# Fitting a helical minibinder to a Nitrospira protein

How does a binder cover greasy side chains while satisfying the charges beside them? That is the problem on this DUF1064 domain-containing protein from an unclassified Nitrospira, where a helix and neighbouring strands mix hydrophobic and charged residues. Every structure and binding outcome here is a computed prediction, never a measurement.

Target sequence: MKTYNLKTEYNWRGDVAELLAKHRYGAKRTEGYDFRKEPDLSPKENALLKRLWKSIDLYKCDESGQLEIYEVKAKTFGVSRRSDITSSSLAAYQQALAQNIKVHSVTVTFHDNWEVSFVIEDFDATKFRVNDGGHYRRDLLSA

Starting binder, 86 residues: MDHKELAEKLKEIAESVKTEEDFFAGVDEGIELFLELVKKNPDNVDANREIFRKLLDLADEVAVKLGLIDVLFEVLLKIYREVEKN

A model of the two together, with the target as the first chain:
Amino acid sequence: MKTYNLKTEYNWRGDVAELLAKHRYGAKRTEGYDFRKEPDLSPKENALLKRLWKSIDLYKCDESGQLEIYEVKAKTFGVSRRSDITSSSLAAYQQALAQNIKVHSVTVTFHDNWEVSFVIEDFDATKFRVNDGGHYRRDLLSA
Amino acid sequence: MDHKELAEKLKEIAESVKTEEDFFAGVDEGIELFLELVKKNPDNVDANREIFRKLLDLADEVAVKLGLIDVLFEVLLKIYREVEKN
């Protein structure tokens, strides 16, 4: 029987999902963002990442030098789980959208058969209810 | 073994990996050591997560360094499944 213990529970599934998504989409983790390693970003994009990196999961500079960012959520196939987003993360993604930066929402689903599937869509702030703690939930079809 | 000692052991294992076979063997050893640490220290949630993130980061770093990205997905799923089972 698998149970969660409040004393030992942690977001290990999310940690794995973030690395899977990083490699799946050719992105980089924002943790420890170093502007010197991103010479192709405009000063405005660089300033945004320097300010918001703690609230953003992944980023990528495309071939044209344009910034894209990614929110990553993890779920287990066949288990209904609510995904929360902090108000600071929601605000960070909304600020990026206001600057015409493409924001992706990635759902990584772990299946029983040693498979993982990915669904990527445009981040949609209207799917969150701030008064409900910023929950984000979507139905995911197997990729 | 405590969390600090395991962190150093994981670094040693990662540094010793030279081949794909070494990579899978190192991941197996790292998982085993991690699960034993969590079993002995179930209340140290933050420290356990930090070591788990270390395991993941070292596996990622080794795969990138040695050009083993093609098998990294299998390794990450293996880590997921071993932790999920326990």
């Amino acid at each position: 029987m698998k149970t969660y213990n409040l004393k030992t529970e942690y977001n290990w599934r999310g940690d794995v999902a973030e690395l899977l998504a990083k490699h799946r989409y050719g992105a980089k983790r924002t943790e420890g963002y170093d502007f010197r390693k991103e010479p192709d970003l405009s000063p405005k994009e660089n300033a945004l990442l320097k300010r918001l990196w703690k609230s953003i999961d992944l980023y990528k500079c495309d071939e044209s030098g344009q910034l894209e960012i990614y929110e990553v959520k993890a779920k287990t196939f066949g288990v209904s789980r609510r995904s929360d987003i902090t108000s600071s993360s929601l605000a960070a993604y909304q600020q990026a959208l206001a600057q015409n930066i493409k924001v992706h929402s990635v759902t990584v689903t772990f299946h029983d058969n040693w498979e993982v599937s990915f669904v990527i869509e445009d981040f949609d702030a209207t799917k969150f209810r701030v008064n409900d703690g910023g929950h984000y939930r979507r139905d995911l079809l197997s990729a | 073994m405590d969390h600090k000692e395991l962190a150093e052991k994981l670094k040693e294992i990662a540094e010793s990996v030279k081949t794909e076979e070494d990579f899978f063997a190192g991941v197996d050893e790292g998982i085993e050591l991690f699960l034993e640490l969590v079993k002995k220290n179930p209340d140290n949630v933050d420290a356990n997560r930090e070591i788990f993130r270390k395991l993941l980061d070292l596996a990622d770093e080794v795969a990138v360094k040695l050009g083993l990205i093609d098998v990294l997905f299998e390794v990450l799923l293996k880590i997921y499944r071993e932790v999920e089972k326990n």

The binder meets the site mainly with helices 3 and 4. Each design is built from, and compared with, the best so far, called the baseline. Residues numbered 34 to 86 below are the binder's; all others are the target's.

## Design 1

Q: What happens to binding when Val38 changes to Arg?

A: It is predicted to stay put. On helix 2, valine grazes target Tyr10, while arginine grazes Trp12 and finds no charged partner. The position seems peripheral, and the baseline stands.

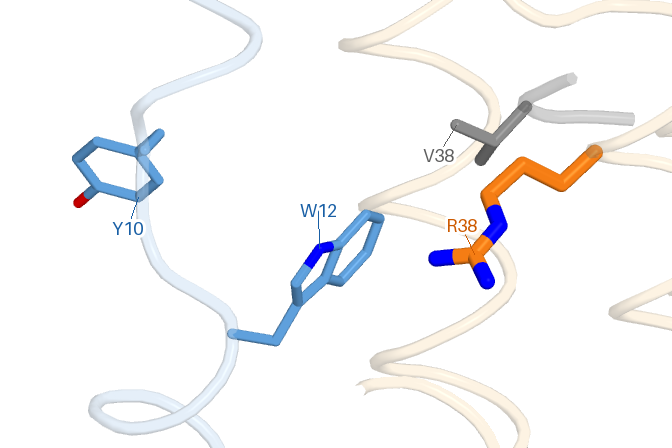
Val38 to Arg near target Tyr10 and Trp12, with the old side chain gray, the new one orange and target residues blue. Only one of the repeated predictions is pictured each time, with dashes for its possible hydrogen bonds; the discussion ignores those that don't recur across predictions.

## Design 2

Q: Can I order Glu74 to Asp without worrying about losing binding?

A: Yes, predicted binding holds steady. Neither acid keeps a contact with the target from this helix 4 position. The pose shifts and packing around target Trp12 rearranges, without displacing the baseline.

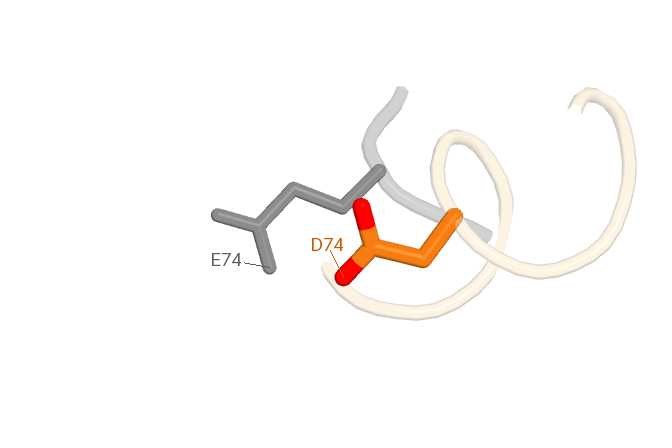
Glu74 to Asp, with no target residue close enough to draw.

## Design 3

Q: Would Tyr80 to Trp outcompete the baseline?

A: Yes, it is predicted to. On helix 4, tryptophan keeps tyrosine's contacts with target Arg13, Val16 and Phe110, trading Trp12 for Trp114 and Val116. Binder Arg81 gains a hydrogen bond to Trp114's backbone and a salt bridge with Glu115. The larger ring probably bridges the target's helix and strands better. This becomes the baseline.

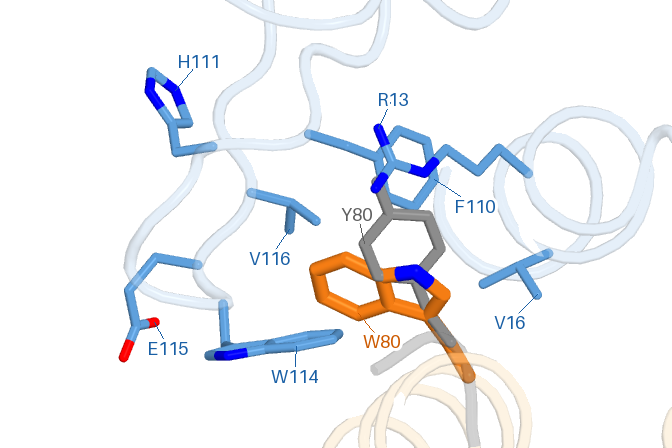
Tyr80 to Trp among target Arg13, Val16, Phe110, Trp114 and Val116.

## Design 4

Q: What happens to binding with Leu56 to Phe plus Phe73 to Tyr?

A: Predicted binding falls sharply. On helix 3, Phe56 keeps target Val16 but swaps Asp15 for Leu19. On helix 4, Tyr73 keeps Leu20 and Phe118 and adds His23. Crowding or a buried hydroxyl could be responsible, but this pair cannot separate them.

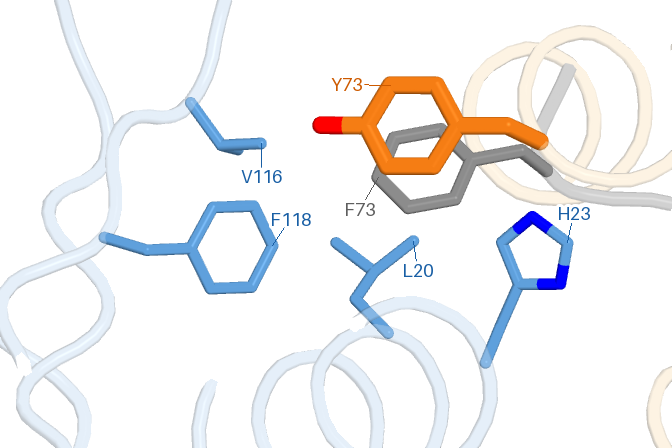
Phe73 to Tyr beside target Leu20, His23 and Phe118.

## Design 5

Q: Can I order Arg49 to His plus Trp80 to Phe without sacrificing binding?

A: No, binding is expected to drop. On helix 3, histidine reduces arginine's salt bridge with target Asp15 to a hydrogen bond. Phe80 no longer reaches Val116, and binder Arg81 loses both polar links. Either replacement could contribute.

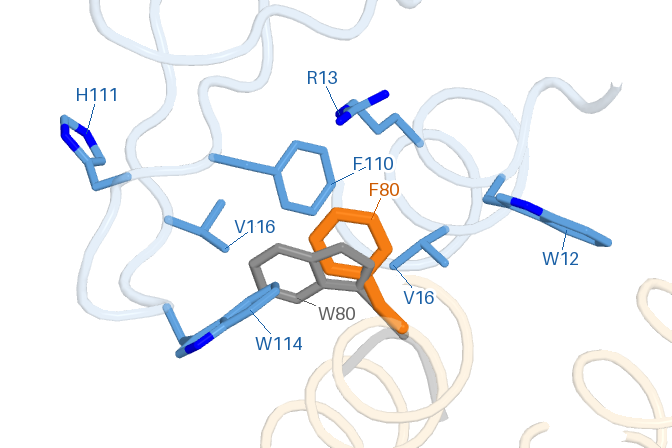
Trp80 to Phe among target Trp12, Arg13, Val16, Phe110, Trp114 and Val116.

## Design 6

Q: Would Trp80 to Phe alone outcompete the baseline?

A: No, it is predicted to lose. Again the contact with target Val116 disappears, along with binder Arg81's links to Trp114 and Glu115. Tryptophan now beats both smaller aromatics, suggesting that its reach matters.

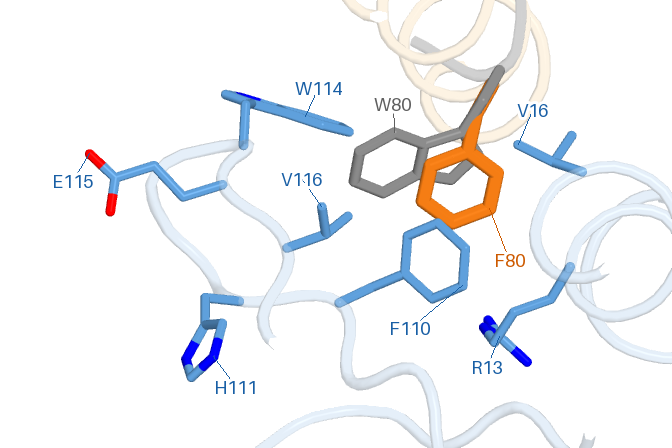
Trp80 to Phe near target Phe110, Trp114, Glu115 and Val116.

## Design 7

Q: What happens to binding with Phe73 to Leu plus Leu77 to Pro?

A: It goes down in the prediction. Leu73 leaves target Leu20 and Phe118 for His23, while Pro77 keeps Val116 but also loses Leu20. Binder Arg81's polar links vanish too. Lost hydrophobic cover may hurt, as may proline, which lacks the backbone NH that helix 4 needs.

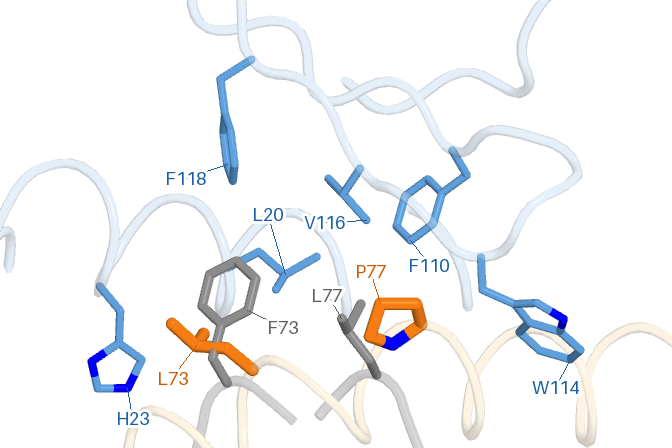
Phe73 to Leu and Leu77 to Pro near target Leu20, His23, Val116 and Phe118.

## Design 8

Q: Can I order Val45 to Ala plus Asp57 to Asn without losing binding?

A: Yes, modelled binding holds. On helix 3, alanine rests against target Tyr10 as valine does, and asparagine replaces the salt bridge to Arg29 with a hydrogen bond. A neutral partner apparently suffices there. The baseline stays.

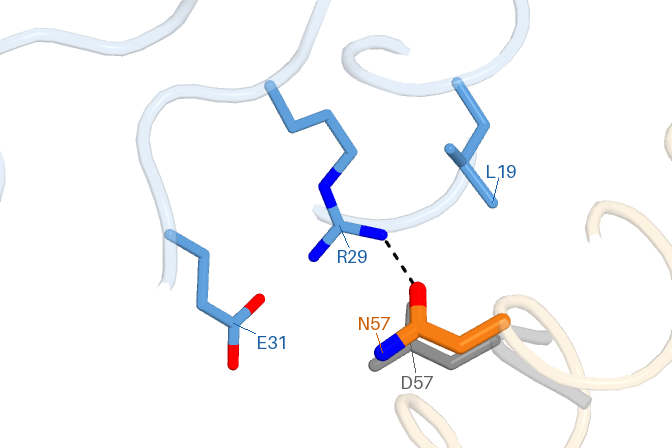
Asp57 to Asn near target Leu19, Arg29 and Glu31.

## Design 9

Q: Would Asp60 to Glu outcompete the baseline?

A: Plausibly not; the prediction has them evenly matched. From helix 3, both acids form a salt bridge with target Lys22 and a hydrogen bond with His23. Packing moves from Leu19 to His23, but the preserved polar links probably matter more.

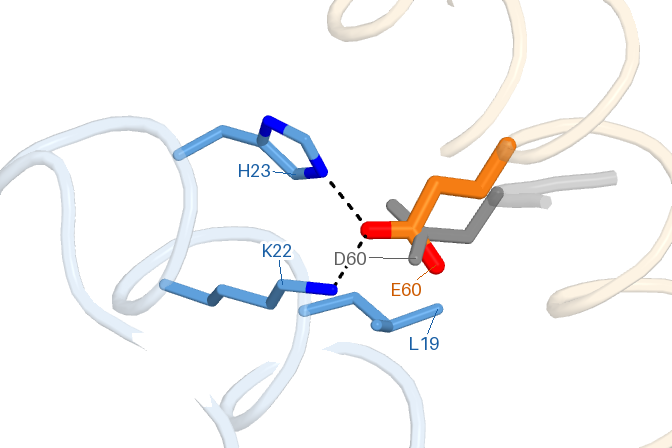
Asp60 to Glu beside target Leu19, Lys22 and His23.

## Design 10

Q: What happens to binding with Phe52 to Trp plus Glu84 to Ser?

A: Predicted binding weakens. On helix 3, Trp52 still touches target Trp12, Asp15 and Val16, adding a hydrogen bond to Asp15. On helix 4, short Ser84 loses all of glutamate's contacts, including the Arg13 salt bridge, and binder Arg81 loses its polar links. Those losses offer an explanation, though neither replacement is isolated.

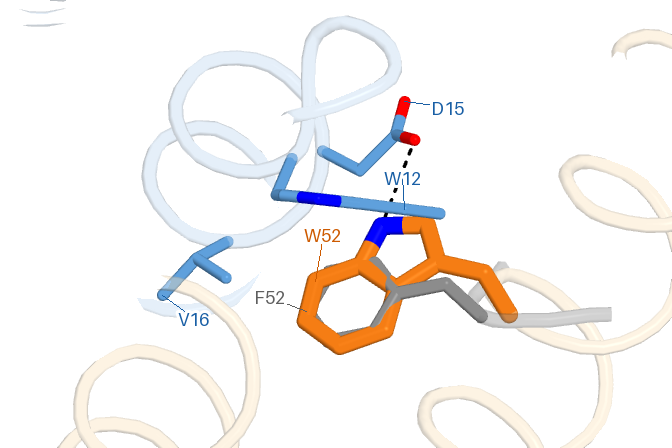
Phe52 to Trp against target Trp12, Asp15 and Val16.

## Design 11

Q: Can I order Phe34 to Val plus Ile69 to Met without giving up binding?

A: Yes, binding is expected to hold. On helix 2, Val34 loses the ring's contact with target Trp12, which binder Leu56 and Glu84 now touch. On helix 4, Met69 turns a glancing contact with His23 into packing and a backbone hydrogen bond. Gains and losses may cancel; the baseline remains.

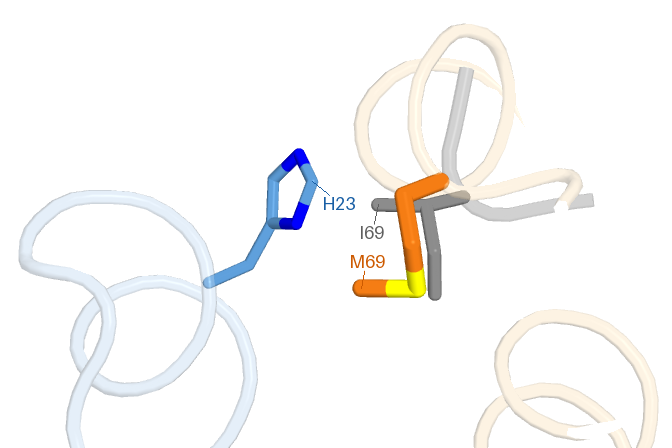
Ile69 to Met beside target His23.

## Design 12

Q: Would Leu56 to Phe alone outcompete the baseline?

A: No, it is predicted to lose badly. The side chain again keeps target Val16 and trades Asp15 for Leu19. That modest change hardly explains the loss, but a rigid ring may fit poorly between the two helices. This replacement could account for design 4, leaving Tyr73's effect unknown.

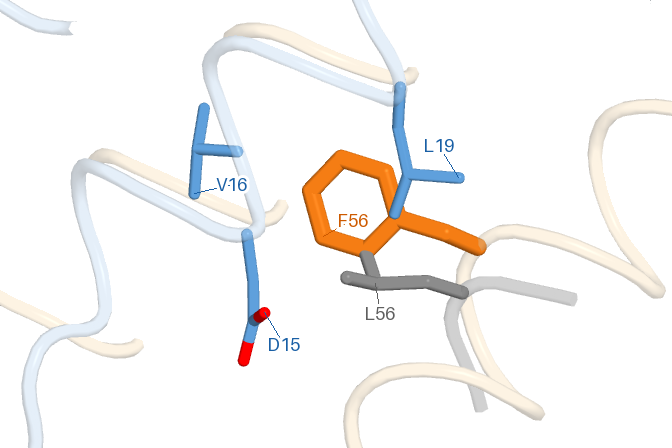
Leu56 to Phe against target Asp15, Val16 and Leu19.

## Design 13

Q: What happens to binding with Val38 to Arg plus Asp57 to Asn?

A: Predicted binding goes up. Val38 touches target Tyr4 and Leu6 in this baseline, whereas arginine has no lasting contact. Asn57 again hydrogen-bonds to Arg29 in place of a salt bridge, and binder Asn48 moves from Tyr10 to Trp12. The contacts do not explain the gain, and both replacements appeared earlier in ties. Both carry forward into the new baseline.

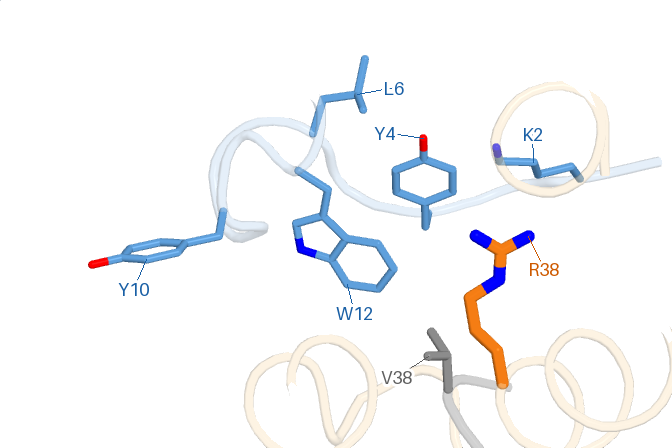
Val38 to Arg near target Tyr4, Leu6, Tyr10 and Trp12.

## Design 14

Q: Can I order Arg49 to Met plus Arg81 to Lys without risking binding?

A: No, modelled binding drops. Methionine lies against target Tyr10, Asn11 and Trp12 but cannot pair with Asp15. Lysine still touches Trp114, yet loses the backbone hydrogen bond and the Glu115 salt bridge. Arginine's long, branched, charged side chain may matter at either position or both.

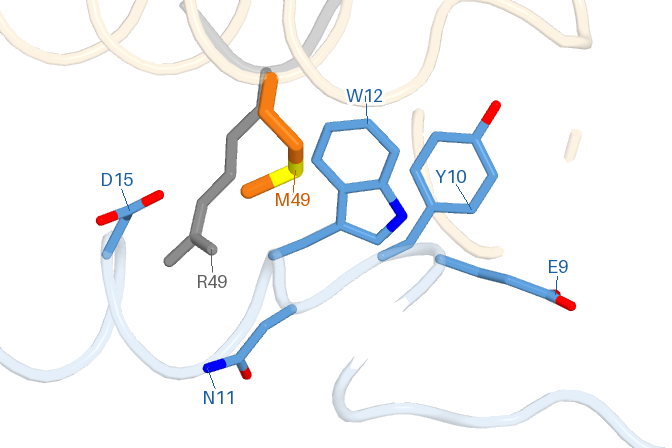
Arg49 to Met near target Tyr10, Asn11, Trp12 and Asp15.

## Design 15

Q: Would Ile69 to Val outcompete the baseline?

A: Plausibly not; they are computed to be about even. Isoleucine only brushes target His23, so valine probably gives up little by losing touch. The baseline is unchanged.

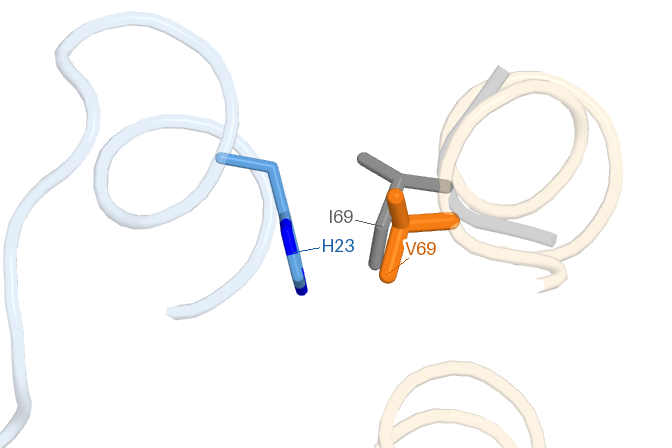
Ile69 to Val near target His23.

## Design 16

Q: What happens to binding with Val45 to Leu plus Phe52 to Tyr?

A: It is expected to stay level. Leu45, like valine, sits at the fringe near target Trp12. Tyr52 preserves the ring's packing against Trp12 and Val16, its hydroxyl apparently tolerated. Neither replacement is kept.

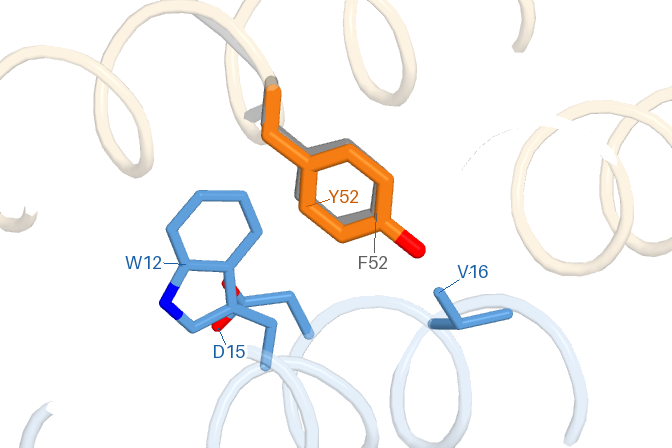
Phe52 to Tyr near target Trp12, Asp15 and Val16.

## Design 17

Q: Can I order Leu76 to Ser plus Asn86 to Tyr and keep binding?

A: No, predicted binding falls steeply. On helix 4, Leu76 covers target Leu19 and Leu20, while serine reaches only Leu20. At the binder's tail, Tyr86 skims Lys2 where asparagine has no partner. A small polar residue in a greasy patch is the likelier cause, though it is not tested alone.

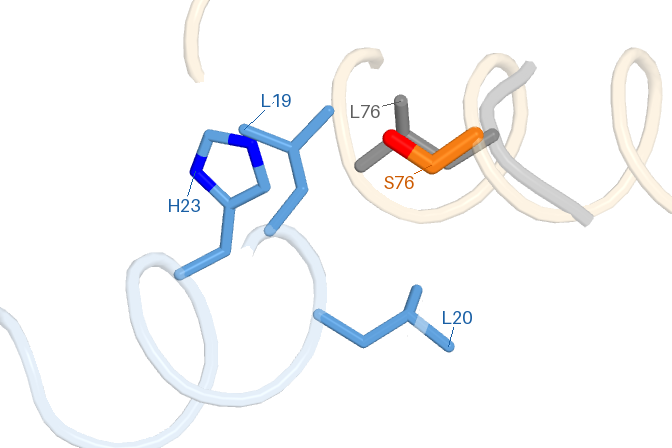
Leu76 to Ser beside target Leu19, Leu20 and His23.

## What this target wants

The best overall is design 13, carrying Val38 to Arg, Asp57 to Asn and Tyr80 to Trp. Its interface is confidently modelled, and its predicted binding is far better than the starting binder's.

Final binder: MDHKELAEKLKEIAESVKTEEDFFAGVDEGIELFLELRKKNPDNVDANREIFRKLLNLADEVAVKLGLIDVLFEVLLKIWREVEKN

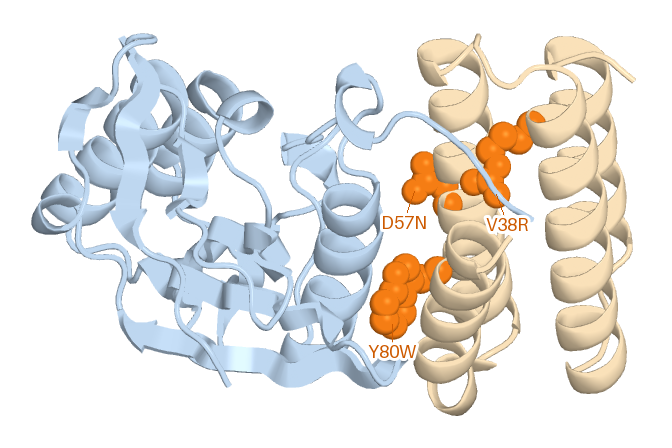
The final complex, with the target pale blue, the binder pale orange and side chains that differ from the start as orange spheres.

The predictions favor a closely fitted hydrophobic core. Single replacements support binder Trp80, spanning target Val16, Phe110, Trp114 and Val116, and Leu56 against Asp15 and Val16. Paired replacements suggest keeping Phe73, Leu76 and Leu77 over target Leu20, and an aromatic at 52 against Trp12.

Around that core, they favor complementary charges: binder Arg49 with target Asp15, Arg81 with Glu115, Glu84 with Arg13, and either acid at 60 with Lys22. Neutral Asn57 serves for target Arg29, and binder positions 38, 45, 69 and 74 appear tolerant.

The clearest things to avoid are phenylalanine at 56 and a smaller ring at 80. With less certainty, the predictions also discourage serine at 76, proline at 77 and breaking the salt bridges at 49, 81 or 84.